Student: The target is a bacterial ACT domain-containing protein, with the sequence VYDVTLDLTISNDAGVLGRVCSLIGEHKANISDLRFVDRKPDFYRLLVEVELRGISHLHQVMTALDAETAIAQVTRSRDPSLRP

The starting minibinder is SDIVTIELPDKDGETVTLTVEFDPADYVQIQEFLAENIIDPIWDFFEDQGIKESTVIFEMEFDGKTYRVTVTLHNGIFSIRAEELN

Predicted starting complex, target first:
């Protein structure tokens, strides 16, 4: 199991965050932590820590998230300076 | 349906109770439930109270398992994590 932190910017509309969590779970990745670094009137920026099987699994999850119109941006975060 | 009850400290240290009714079958995993039902109400409560630092811990049942959920507001970062007990 590999721990990966995803940096997401998502719409601050009802149900969007839940859909993010559901998509990750549907692709068999386990969420271990949610950290919200910014809550603006129109979007959240959050760090989602996920447990994955490897790089192919990571790409599958990121592809699913990137396909969602309510998710403006998804990147992998390995930079300690972006962590609280 | 199931119920979770969460005790929140207000700005004066008094306890406010949040009760959420839900059907576990509506969710793929506990974090989806937390995301749709728990995060915004607690965060809004902290903001309404002017609370800048808080830790709230509660237990709940989900999918036949018991979880300890920890919500933290610290240095502008709101976090939530669920740890399976047993």
């Amino acid at each position: 199991v590999y721990d990966v932190t995803l940096d997401l910017t998502i719409s601050n509309d009802a149900g969007v965050l839940g859909r993010v969590c559901s998509l990750i779970g549907e692709h068999k990745a386990n969420i271990s932590d949610l950290r919200f670094v910014d809550r603006k009137p129109d979007f959240y920026r959050l760090l989602v820590e996920v447990e994955l099987r490897g790089i192919s699994h990571l790409h599958q999850v990121m592809t699913a998230l990137d396909a969602e119109t309510a998710i403006a941006q998804v990147t992998r975060s390995r930079d300690p300076s972006l962590r609280p | 349906s199931d119920i979770v009850t969460i005790e929140l400290p207000d700005k004066d240290g008094e306890t406010v109770t949040l009760t959420v009714e839900f059907d576990p079958a509506d969710y793929v995993q506990i974090q989806e439930f937390l995301a749709e039902n728990i995060i915004d109400p607690i965060w809004d409560f902290f903001e309404d109270q002017g609370i800048k630092e808080s830790t709230v811990i509660f237990e709940m049942e989900f999918d036949g398992k018991t979880y300890r959920v920890t919500v933290t507001l610290h240095n502008g970062i709101f976090s939530i994590r669920a740890e399976e007990l047993n």

Tutor: Every structure and binding outcome here is computed by a prediction model, not measured.

Student: Binder E47, in helix 1, forms a salt bridge with target R39. What does E47D do?

Tutor: Predicted binding is unchanged. The shorter acid still reaches R39, and the starting design remains the current lead.

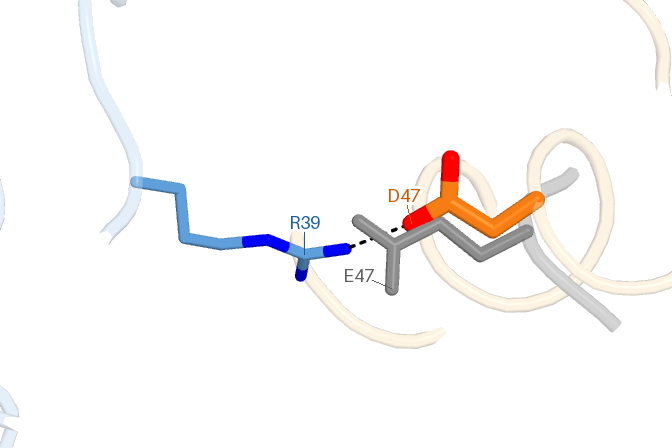
E47D beside target R39, with the old side chain gray, the new one orange and the target blue. Dashes in these pictures mark polar contacts in a single prediction; only those that persist from model to model count as bonds in the text.

Student: In the same helix, I39 rests against target F36. What about I39V?

Tutor: That is a predicted gain, and it becomes the current lead. Valine still touches F36, and binder E32 now meets target C21. A smaller side chain may let the helix settle closer.

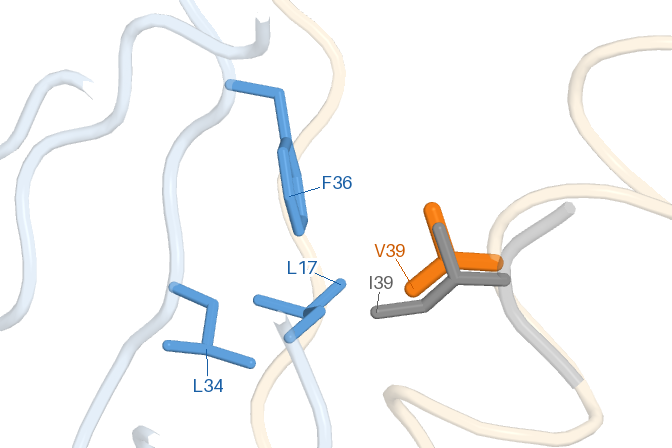
I39V with target L17, L34 and F36.

Student: And D12N, at a binder loop residue with no steady target contact?

Tutor: It ranks about the same. Asparagine makes no lasting contact either, so this charge seems unimportant.

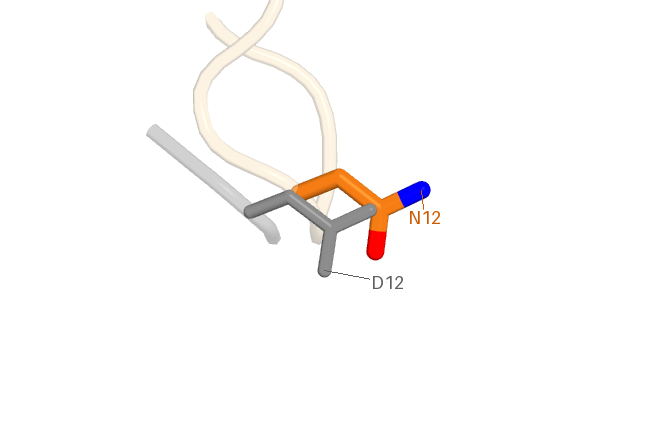
D12N, with no target residue close enough to draw.

Student: Binder I80, in strand 5, touches target L34 and shares a backbone hydrogen bond with it. How does I80L fare?

Tutor: It is predicted to be harmless. Leucine, equally large and nonpolar, keeps both interactions, although binder S79 loses touch with target R35.

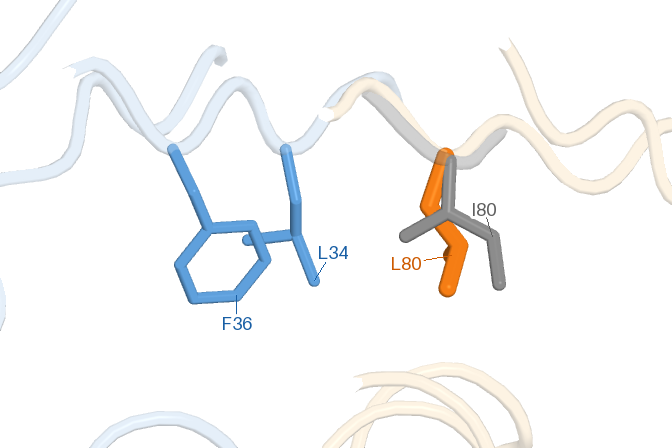
I80L with target L34 and F36.

Student: D44F replaces a helix 1 acid that pairs with target R39. What happens?

Tutor: Predicted binding holds level. Phenylalanine finds no steady partner, binder D40 loses its hydrogen bond to target Y44, and binder A82 gains a backbone bond to target S32. The salt bridge appears dispensable, or its loss is offset.

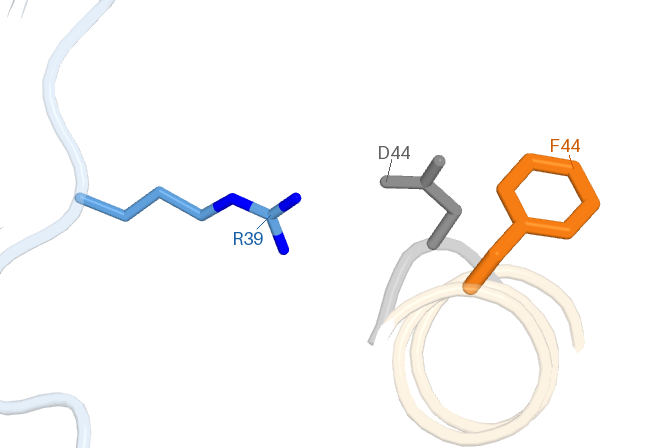
D44F beside target R39.

Student: Binder F78, in strand 5, lies against target F36, and their backbones are hydrogen bonded. What does F78G do?

Tutor: It brings a large predicted loss, and the model cannot place the binder reliably. Glycine removes the ring and makes the backbone more flexible, which may undermine both packing and strand pairing.

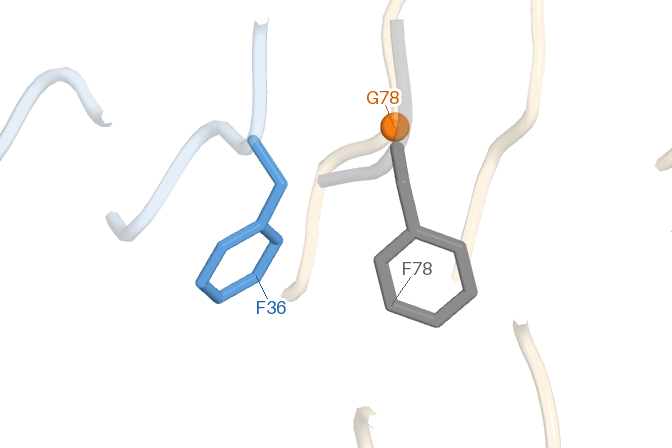
F78G beside target F36.

Student: And F78V, at that same contact?

Tutor: This variant ranks worse. The backbone bond survives, but valine does not reach the F36 side chain. New contacts, from binder E36 to target G15 and binder I77 to target R35, apparently cannot replace the ring.

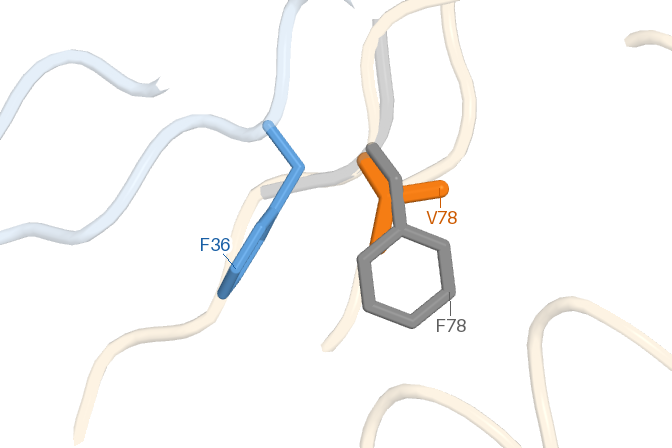
F78V beside target F36.

Student: Binder Q31, in helix 1, touches target I31. What about Q31M?

Tutor: The predicted gain is large, making I39V/Q31M the current lead. Methionine lies along target I31, S32, D33 and L34, and its flexible, nonpolar chain probably suits this strand better than an amide does. Binder V28, Q29 and A82 add contacts with target E26, A29 and S32, respectively. The gain comes even though binder D40 and D44 lose their salt bridges to target R39.

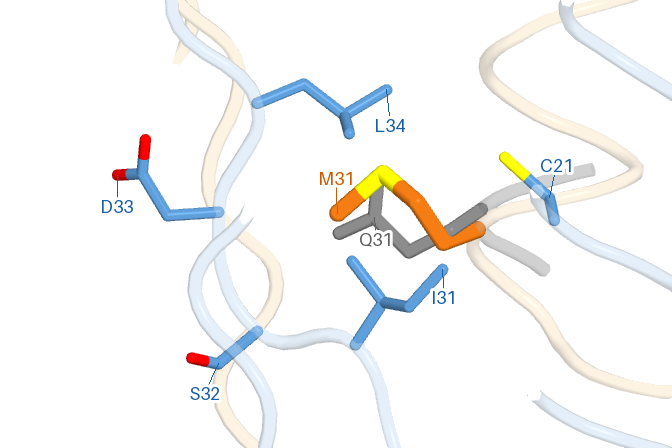
Q31M with target C21, I31, S32, D33 and L34.

Student: Binder loop residue Q29 touches target I31 and hydrogen bonds to the backbones of target C21, A29 and I31. How does Q29N do?

Tutor: Predicted binding is unchanged. The shorter amide keeps only the bond to C21, while binder D40 regains its links to target R39 and Y44. Either these changes balance, or the full network is not essential.

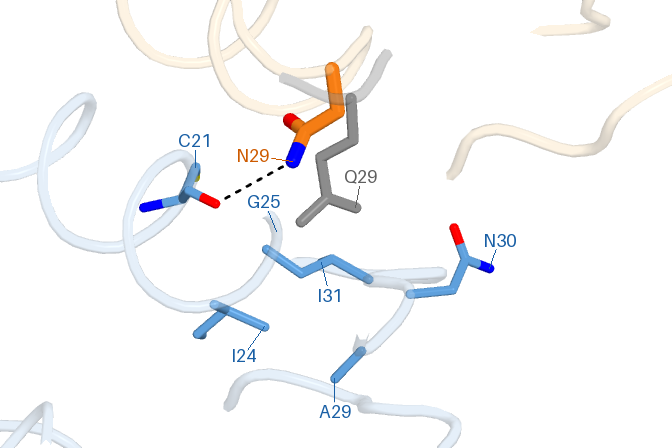
Q29N with target C21, I24, G25, A29, N30 and I31.

Student: Binder E47 still pairs with target R39. What does E47D do in the current lead?

Tutor: Again the ranking holds and the salt bridge persists. Either acid seems to serve.

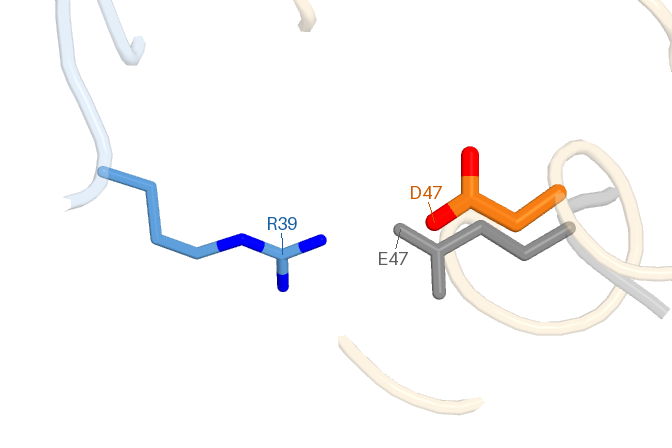
E47D beside target R39.

Student: Binder E32, in helix 1, sits against target C21 and S22. What about E32R?

Tutor: Predicted binding is sharply reduced. Arginine keeps both contacts and even hydrogen bonds to S22, but binder V28, M31 and R81 lose contacts with target E26, D33 and E49, respectively. Its length or positive charge may shift the binder.

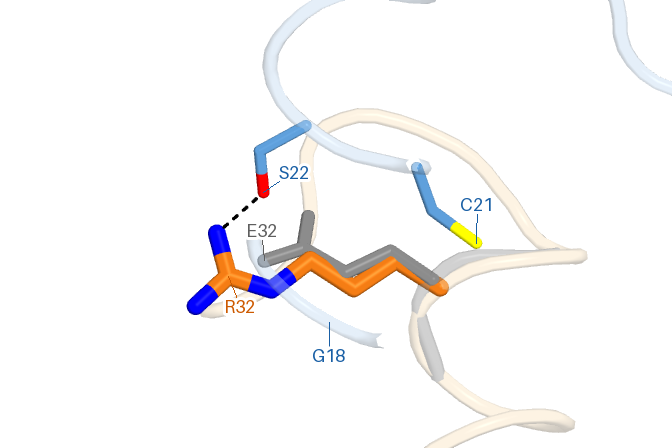
E32R with target G18, C21 and S22.

Student: Binder V39 touches target F36. How does V39F fare?

Tutor: It is predicted to be harmful. The ring reaches target L17 and Y44 as well as F36, but binder I80 loses its packing against target L34. Since valine also outranks isoleucine here, extra bulk probably crowds the interface.

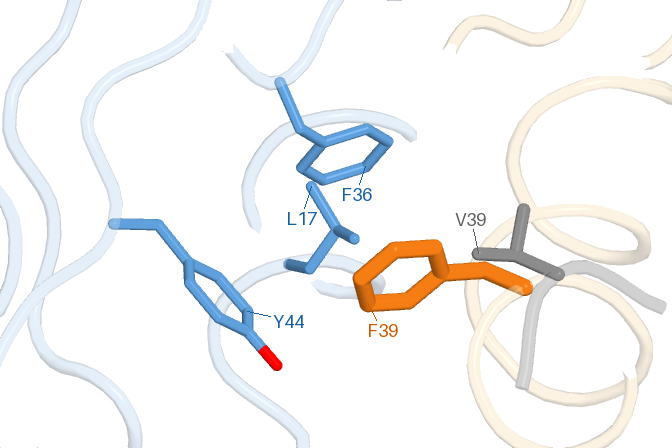
V39F with target L17, F36 and Y44.

Student: And I80W, where the binder's strand pairs with and touches target L34?

Tutor: It ranks far worse, with no dependable binding arrangement. A space that accepts isoleucine or leucine is probably too tight for tryptophan.

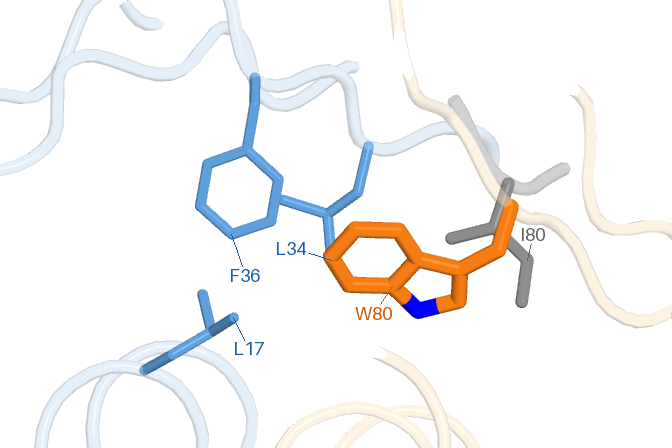
I80W with target L17, L34 and F36.

Student: What does F78W do, in place of the binder ring that meets target F36?

Tutor: It gives a predicted loss, although both the packing and the backbone bond remain. Binder R81 comes near target R35, a possible repulsion, but the contacts do not clearly explain the result. With smaller and larger residues both ranking lower, phenylalanine seems the best fit.

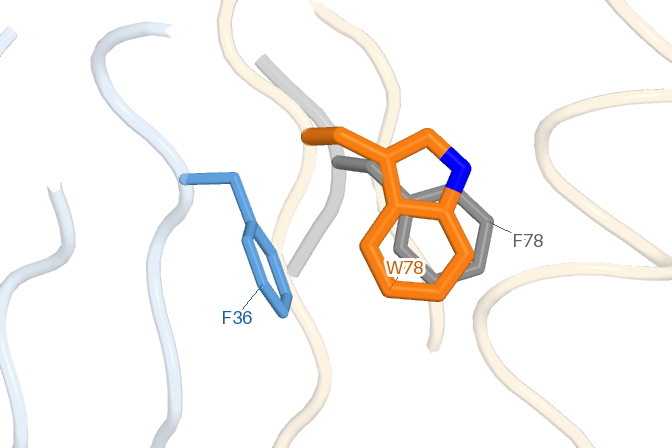
F78W beside target F36.

Student: Binder E84, in strand 5, has no lasting target contact. What about E84Q?

Tutor: Predicted binding stays the same. Glutamine finds no partner either, so the target probably barely senses this position.

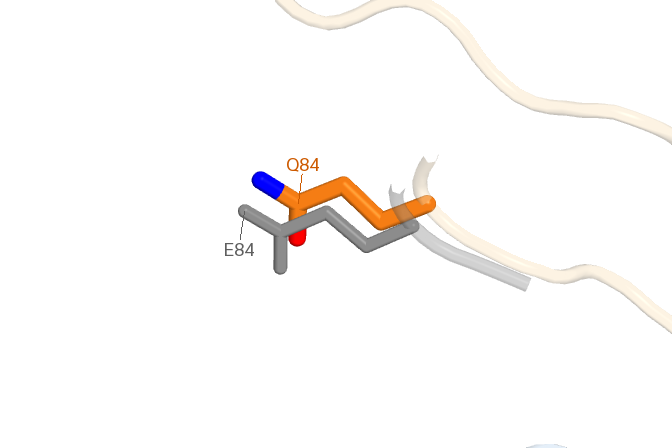
E84Q, with no target residue near enough to draw.

Student: What does E32H do at the binder's contact with target C21 and S22?

Tutor: It is predicted to be harmless. Histidine keeps both contacts, touches target G18 and hydrogen bonds to its backbone. An acid thus seems unnecessary, and histidine, shorter than arginine and mostly neutral, may be easier to accommodate.

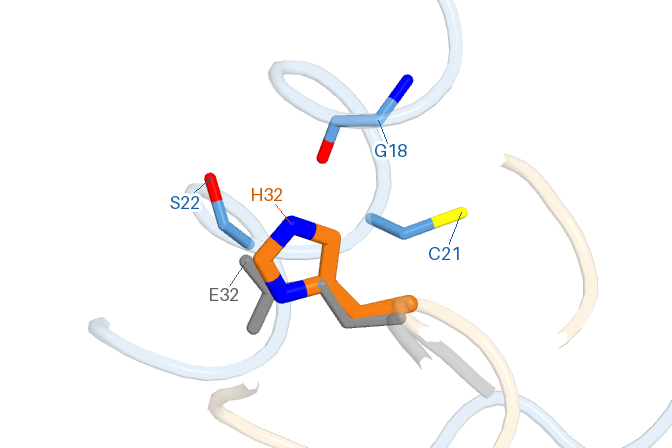
E32H with target G18, C21 and S22.

Student: Binder W43, in helix 1, leans on target F36 and R39. How does W43F fare?

Tutor: It ranks about the same, even though phenylalanine keeps no steady target contact. The tryptophan's contacts apparently contribute little.

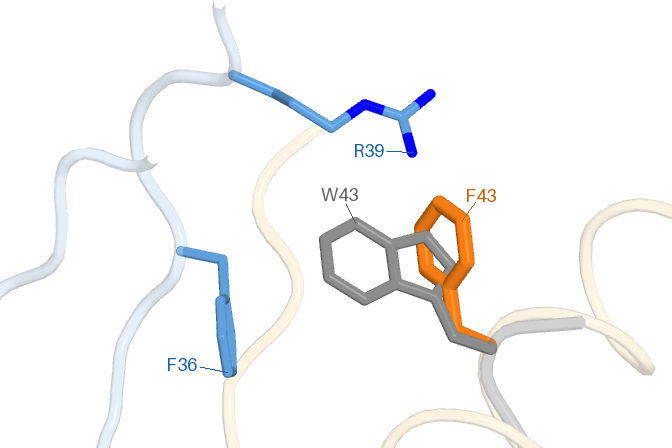
W43F with target F36 and R39.

Student: Which design is best overall?

Tutor: I39V/Q31M, which ranks far better than the start and has a confidently predicted interface. Its sequence is SDIVTIELPDKDGETVTLTVEFDPADYVQIMEFLAENIVDPIWDFFEDQGIKESTVIFEMEFDGKTYRVTVTLHNGIFSIRAEELN

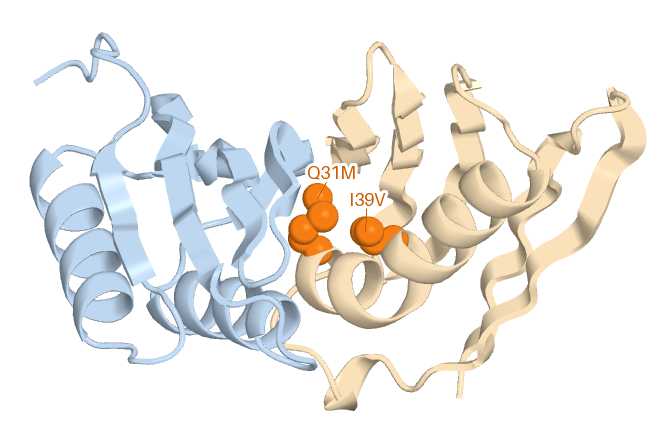
The final complex, with the target pale blue, the binder pale orange and the substituted side chains as orange spheres.

Student: So what does this target want from a binder?

Tutor: The predictions favor a binder strand that pairs through positions 78, 80 and 82 with the backbone of target F36, L34 and S32, beside a helix with closely fitting nonpolar side chains. On the binder, that means phenylalanine at 78, isoleucine or leucine at 80, a small valine at 39, and methionine at 31 lying along target I31 to L34. Position 32 accepts glutamate or histidine, and 29 takes either amide. Around target R39 there is more freedom: binder 47 accepts either acid, and D44 and W43 can each be replaced.

The predictions argue against large aromatics at binder 39 and 80, against glycine, valine or tryptophan at 78, and against arginine at 32. Fit appears to matter more than simply adding contacts.